The target is FhaA, a conserved protein with an FHA domain from Mycobacteriales; the stretch used here may be only one domain of it.

Target sequence: MCPLALRARPSNDRLTPTKAVTGGYGSAGTSVTLQLDDGSGRTYQLREGSNIIGRGQDAQFRLPDTGVSRRHLEIRWDGQVALLADLNSTNGTTVNNAPVQEWQLADGDVIRLGHSEIIVRMH

Starting binder, a 68-residue minibinder: QGRIDRIFFSKDGKLLLIIHDGTIYRMELPAELRPKNASRAELQRAMRKNRRRYARAAVRAVEEAARQ

A model of the two together, with the target as the first chain:
């Protein structure tokens, strides 16, 4: 059953950027902080764009854990969503005890890599 | 340029999140491509099993947008 159809716009018009608001003026909005849960008190606030977590010197958040690859995972942040990708690490990445390759992060997520735990804080 | 750097499910499994040329985009999936069960484990399995199909859908969407 197909009624007389008006041609709709192509479905590709649904490809939209996730970042929809202007920042800068009192956008006290979302920031994402990674809190290393090893007693050190270390934190790292995501930058917009790419954030590498790993043991290597190129990592934006460096972990001294020998079970962590030099470039272990990347988190991309655009002001609205934080997207985690494992960078083919030797020991893998879990979020809330589930192995992941690519995953959208939520507030309170626990990332495990090597012997390290990182708590995601989104505010 | 139609390069797709990475693709992700949204938390509810209804959107494909696409990193293209440094920008994150959202795309609604056709119903036939949406995972039926949106548990975290099912989303990871769906991406692993069907990555090429999701990647092709993302490439088509990016290419169509570039023609506008």
């Amino acid at each position: 059953m197909c009624p007389l159809a008006l041609r709709a716009r192509p479905s590709n018009d649904r490809l939209t950027p996730t970042k929809a608001v202007t920042g800068g003026y009192g956008s006290a909005g979302t920031s994402v902080t990674l809190q290393l849960d090893d007693g050190s008190g270390r934190t790292y606030q995501l930058r917009e764009g790419s954030n590498i977590i790993g043991r290597g010197q190129d990592a934006q958040f460096r972990l001294p854990d020998t079970g962590v690859s030099r470039r272990h995972l990347e988190i991309r942040w655009d002001g609205q969503v934080a997207l985690l990708a494992d960078l083919n690490s030797t020991n893998g990445t879990t979020v809330n005890n589930a192995p992941v390759q690519e995953w959208q992060l939520a507030d309170g997520d626990v990332i495990r890599l090597g012997h390290s735990e990182i708590i995601v804080r989104m505010h | 340029q139609g390069r797709i750097d990475r693709i992700f499910f949204s938390k509810d499994g209804k959107l494909l999140l696409i990193i293209h040329d440094g920008t994150i985009y959202r795309m609604e999936l056709p119903a036939e491509l949406r995972p039926k069960n949106a548990s975290r484990a099912e989303l990871q399995r769906a991406m692993r099993k069907n990555r090429r199909r999701y990647a092709r859908a993302a490439v088509r969407a990016v290419e169509e947008a570039a023609r506008q």

Nothing here has been measured in a binding experiment: the structures and the effects of every mutation are computed predictions.

The first variant takes the starting design as its parent and carries R26H, in the binder's third strand. Predicted affinity decreases. In the parent, R26 makes only marginal contact with the target's R14, another positively charged residue, so there is little here to lose. With H26 the model no longer settles on a placement it trusts. Histidine is shorter than arginine and carries less charge, but the contacts don't explain the drop. The parent stays as it was.

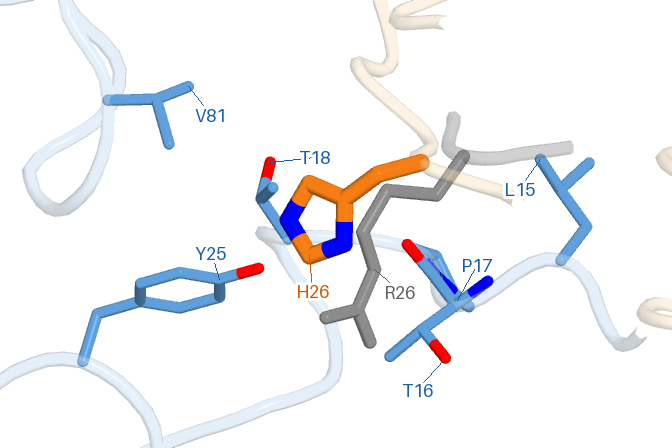
R26H in close-up, with the old side chain in gray, the new one in orange and the target's residues in blue, among them L15, T16, P17 and T18. Throughout, dashed lines are the polar contacts of just the one model drawn; the text counts only contacts that most of the models share.

Next comes I24W, also in the third strand, and it brings a large decrease in predicted affinity. The parent's I24 nestles against the target's D78, V81 and L83, a mostly greasy patch that suits a compact aliphatic side chain. Tryptophan is greasy too, but much larger, and the predicted complex loses its reliable pose. A likely reason is that the space which holds isoleucine can't take the extra bulk. I24 stays.

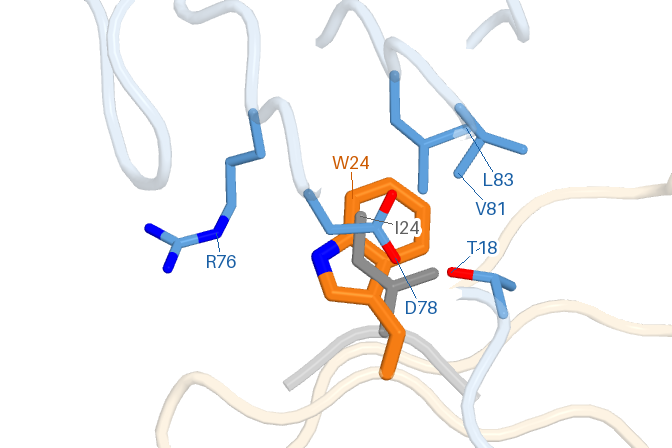
I24W laid onto the earlier design's pose, with the target's T18, R76, D78, V81 and L83 drawn.

The next variant pairs two mutations, L17K in the second strand and E28Q at the end of the third. Together they cause a large decrease in predicted affinity. L17 rests against the target's L83 and Q104 in the parent, while E28 has no steady contact with the target. Neither new residue is placed with confidence. Putting a charged lysine beside L83 probably hurts, since it trades a greasy contact for a charge, but the two mutations arrive together and their effects can't be separated. Neither is kept.

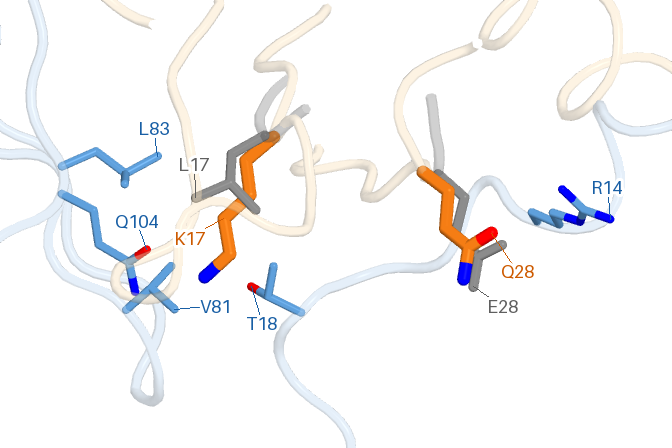
L17K/E28Q laid onto the earlier design's pose, with the target's R14, T18, V81, L83 and Q104 drawn.

F8Q changes a residue in the binder's first strand, and predicted affinity decreases. The parent's F8 lies against L83, L84, E102 and W103 of the target, where its aromatic ring suits the leucines and the tryptophan. Glutamine is polar and has no ring, and the model can't place it with confidence. The loss of greasy surface is the likely cause. F8 remains in the parent.

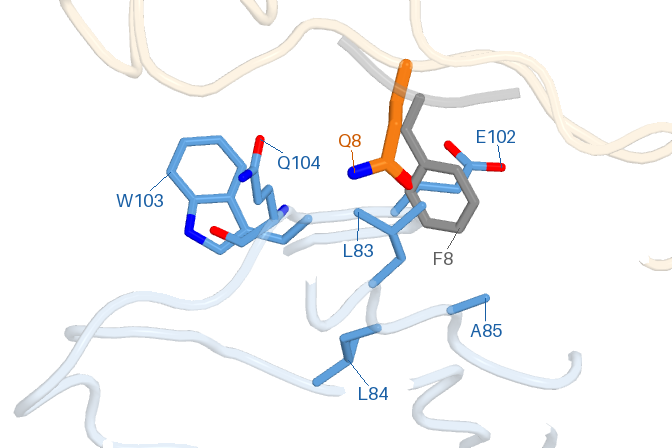
F8Q in close-up, with the target's L83, L84, A85, E102, W103 and Q104 drawn.

K11R swaps one positive side chain for another in the loop after the first strand, and here predicted affinity increases by a large margin. K11 already bonds to the target's Q104 through its backbone and touches that residue with its side chain. R11 keeps both contacts, reaches A106 and forms a salt bridge with D109. That new charge pairing probably helps. Contacts also appear elsewhere: the binder's L15 meets the target's Y25, I24 gains a backbone hydrogen bond to T18, and R26 now touches T16. The variant with R11 becomes the new parent.

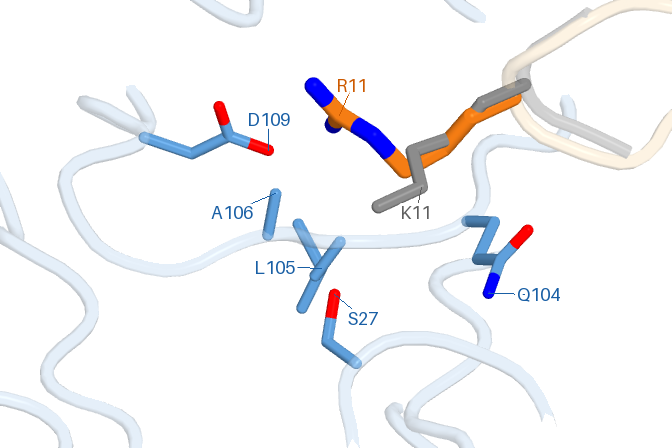
K11R in close-up, with the target's S27, Q104, L105, A106 and D109 drawn.

M47D places a negative charge in the binder's first helix, and predicted affinity falls far below the parent's. M47 has no steady partner on the target, but D47 ends up close to E102, which is also negative. Repulsion between the two is a reasonable explanation. The whole pose shifts as well: R6 forms a salt bridge with E102, while I24 gives up its backbone bonding with T18 and pairs with S11 instead. The parent keeps M47.

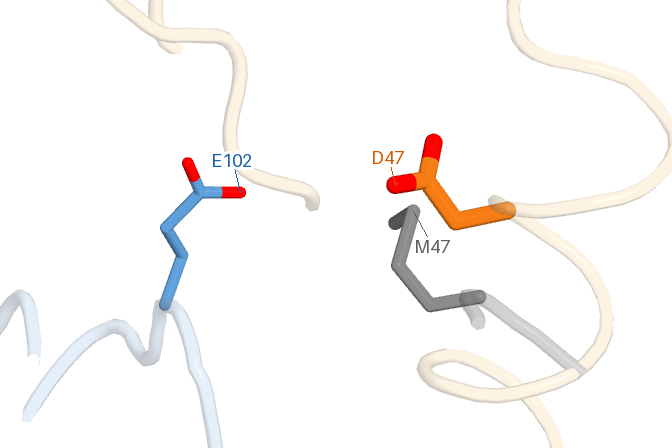
M47D in close-up, with the target's E102 drawn.

With F8Y, position 8 keeps its aromatic ring and gains a hydroxyl group. Even so, the predicted affinity shows a large decrease. Y8 touches the same four target residues as F8 did, L83, L84, E102 and W103, and its side chain adds a hydrogen bond to the backbone of L84. By contact count alone this should be no worse, so the contacts don't explain the result. One possibility is that a polar group is costly in such a greasy spot. F8 is kept.

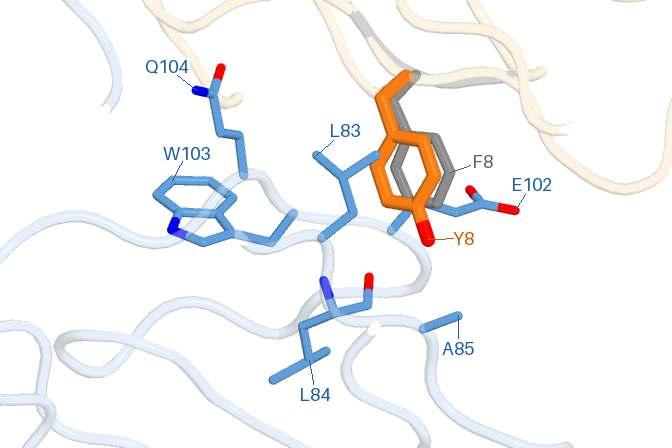
F8Y, with the old binder laid onto the new pose and the target's L83, L84, A85, E102, W103 and Q104 drawn.

Another double variant joins I24R, in the third strand, with R48Q, in the first helix. The pair produces a large decrease in predicted affinity. In the current parent, I24 bonds with T18 through its backbone and sits against T18, D78, V81 and L83, whereas R48 only grazes Q101. Neither replacement gets a trusted position. Arginine is larger than isoleucine and brings a charge to a largely greasy pocket, which probably matters, though R48Q may contribute. Both mutations are dropped.

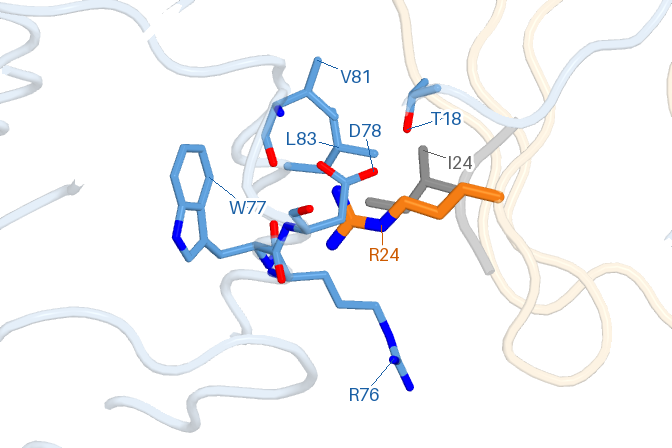
I24R, from the double variant, laid onto the earlier design's pose, with the target's T18, R76, W77, D78, V81 and L83 drawn.

R26V returns to the third strand, and again predicted affinity drops by a large margin. R26 has more to do in this parent than in the starting design: its backbone pairs with T16, and its side chain lies along T16, V21 and Y25 of the target. With valine the confident pose is gone. Valine is shorter and uncharged, so it probably can't cover the same surface. R26 stays in place.

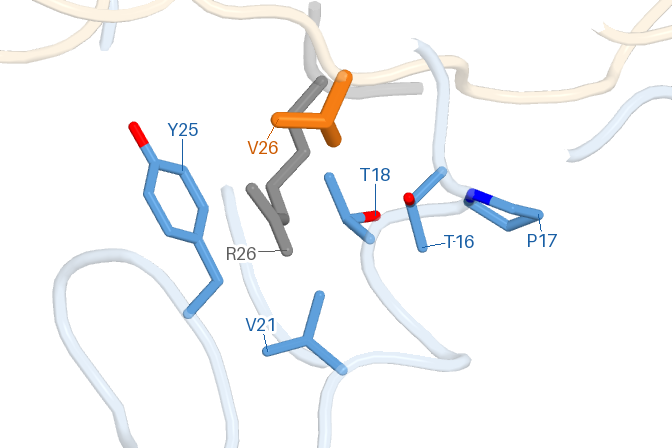
R26V laid onto the earlier design's pose, with the target's T16, P17, T18, V21 and Y25 drawn.

I19W enlarges a greasy residue in the second strand, and predicted affinity decreases. I19 touches the target's R76 and L83; W19 touches both and adds E74 and A85, while R6 gains a salt bridge with E102. More contacts, then, but a weaker prediction, and the contact list doesn't say why. The larger ring may simply fit less comfortably. The parent keeps I19.

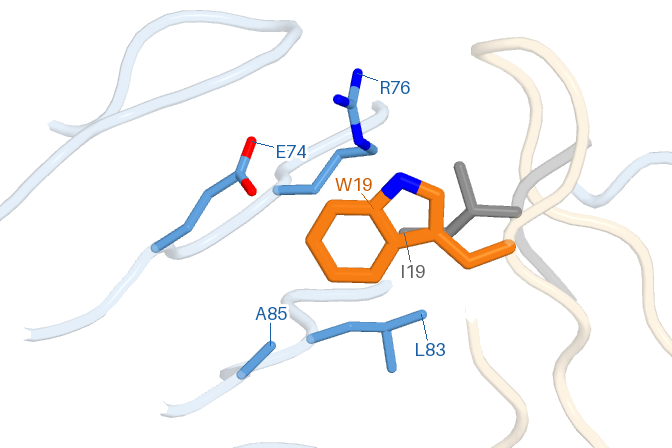
I19W in close-up, with the target's E74, R76, L83 and A85 drawn.

G2V lies near the start of the binder, in a loop, and predicted affinity increases. Neither G2 nor V2 has a steady contact with the target, so any benefit must be indirect. Away from the mutation, M27 now touches D13 and L43 touches W103, while Q44 loses its contact with W103. These small rearrangements don't clearly account for the gain. V2 joins R11 in the new parent.

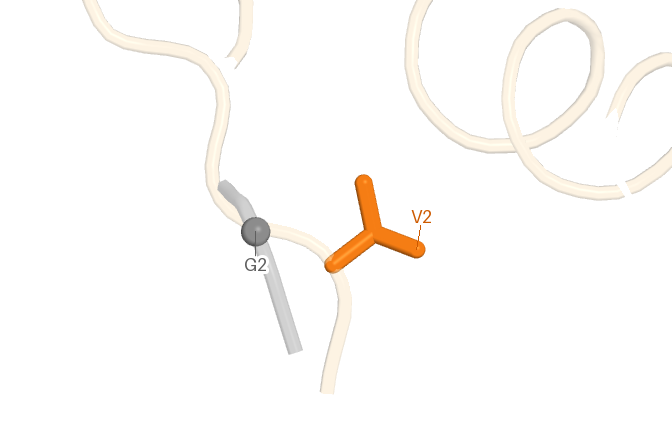
G2V, with the old binder laid onto the new pose; no target residue is close enough to be drawn.

F8E puts a negative charge at position 8, and the predicted affinity decreases by a large margin. F8 sits against L83, A85 and E102 in this parent. E8 has no trusted placement, and a charged side chain suits neither the greasy neighbors nor the negative E102. The parent keeps its phenylalanine.

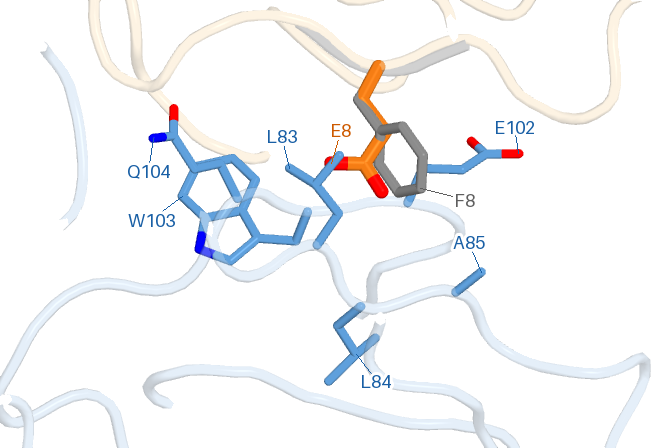
F8E laid onto the earlier design's pose, with the target's L83, L84, A85, E102, W103 and Q104 drawn.

The next variant combines L17Y, in the second strand, with K49R, in the first helix, and its predicted affinity increases. L17 touches L83 and Q104; Y17 holds on to both and extends to T18 and V81. Residue 49 has no steady contact with the target before or after. The larger aromatic side chain is therefore the likelier source of the gain, but no variant tests it alone. Contact between M27 and D13 is lost along the way. Both mutations carry forward.

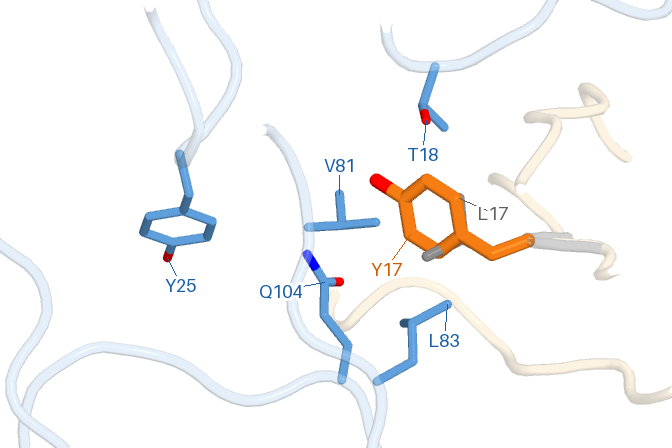
L17Y, from the double variant, in close-up, with the target's T18, Y25, V81, L83 and Q104 drawn.

A61Q, toward the end of the first helix, leaves predicted affinity essentially unchanged. A61 touches the target's L15. Q61 keeps that contact, adds R14 and forms a hydrogen bond with N12, and new hydrogen bonds appear at E28 and Q44. These extra polar contacts bring no visible benefit, perhaps because they sit at the margin of the interface. The parent keeps A61.

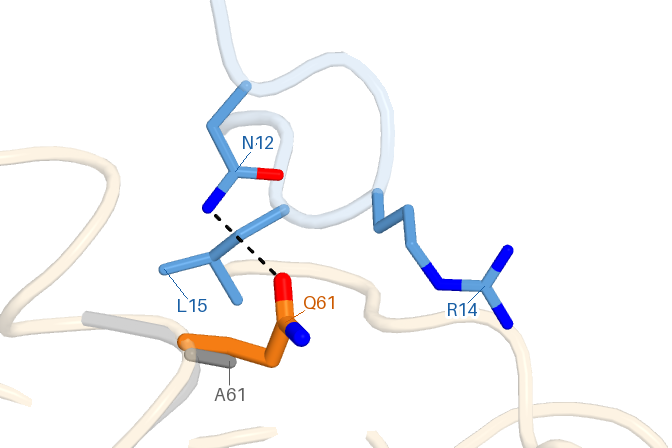
A61Q in close-up, with the target's N12, R14 and L15 drawn.

F8E is then tried on the newer parent, and predicted affinity decreases once more, though less severely than before. This time E8 is placed: it touches L83 and E102, and its side chain bonds to the backbone of W103. R6 also gains a salt bridge with E74. Still, contact with L84 and A85 is gone, and L43 no longer meets W103. The new polar bonds don't seem to repay the lost greasy contact. F8 stays.

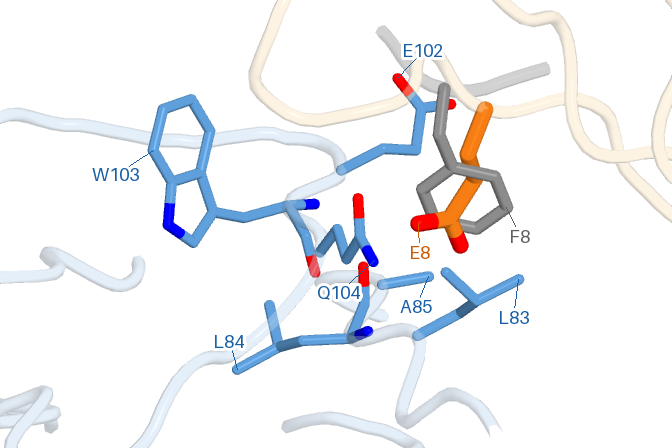
F8E on the newer parent, in close-up, with the target's L83, L84, A85, E102, W103 and Q104 drawn.

R11Y replaces the loop arginine with tyrosine, and predicted affinity decreases. R11 has a salt bridge with D109, a side-chain hydrogen bond to the backbone of Q104, and contact with W103, Q104 and A106. Y11 keeps the backbone bond to Q104 and touches Q104 and A106, but the rest disappears. Tyrosine has no positive charge to offer D109, which probably explains much of the drop. The parent keeps R11.

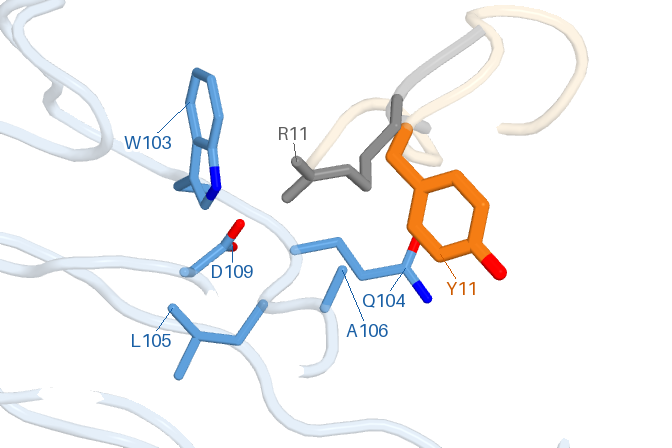
R11Y in close-up, with the target's W103, Q104, L105, A106 and D109 drawn.

R40Q, in the first helix, removes a positive charge, and predicted affinity increases. R40 bonds through its side chain to the backbone of V95 and touches A98 and W103. Q40 keeps all of this, adds a bond to the backbone of A98 and reaches V100. A neutral, polar side chain seems to suit this stretch of exposed backbone and small greasy residues. Q40 is carried forward.

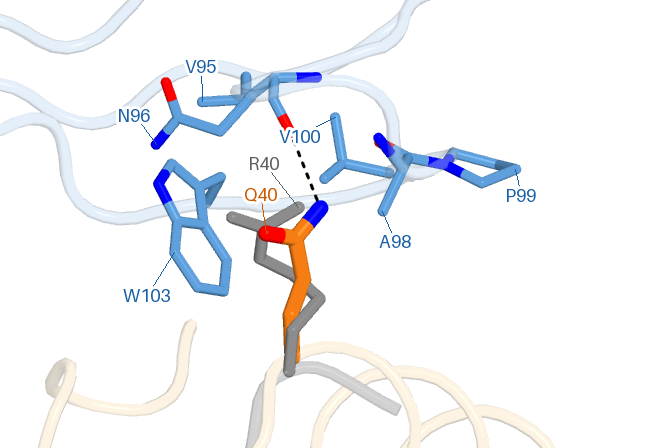
R40Q in close-up, with the target's V95, N96, A98, P99, V100 and W103 drawn.

This variant is the overall best, combining K11R, G2V, L17Y, K49R and R40Q, with a predicted affinity far above that of the starting design.

Final binder: QVRIDRIFFSRDGKLLYIIHDGTIYRMELPAELRPKNASQAELQRAMRRNRRRYARAAVRAVEEAARQ

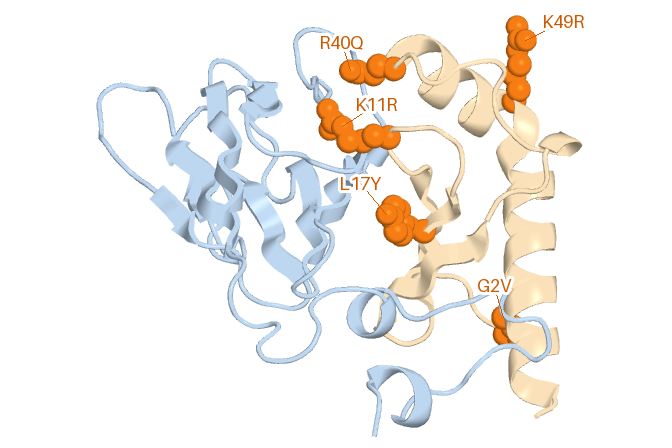
The whole final complex, with the target in pale blue, the binder in pale orange and the side chains that differ from the start shown as orange spheres.

What does this target want from a binder? The predictions favor a greasy center with well-placed polar and charged contacts around it. At position 8, beside L83, A85 and E102, they favor plain phenylalanine: glutamine, glutamate and even tyrosine all lose ground. Position 24 wants a compact aliphatic residue against V81 and L83, as both tryptophan and arginine do badly, the latter alongside a second mutation. Isoleucine also beats tryptophan at position 19. Position 17 appears to welcome tyrosine and to reject lysine, though each was tested with a partner mutation.

Around that center, position 11 calls for arginine, which can pair with D109 while staying close to Q104. Position 26 also favors arginine, over both histidine and valine. On the helix, glutamine at position 40 suits the backbone around V95 and A98, while R51 forms a salt bridge with E102. A negative charge near E102, as at position 47, is best avoided. Finally, extra contacts are no guarantee: several variants gain them without any predicted benefit.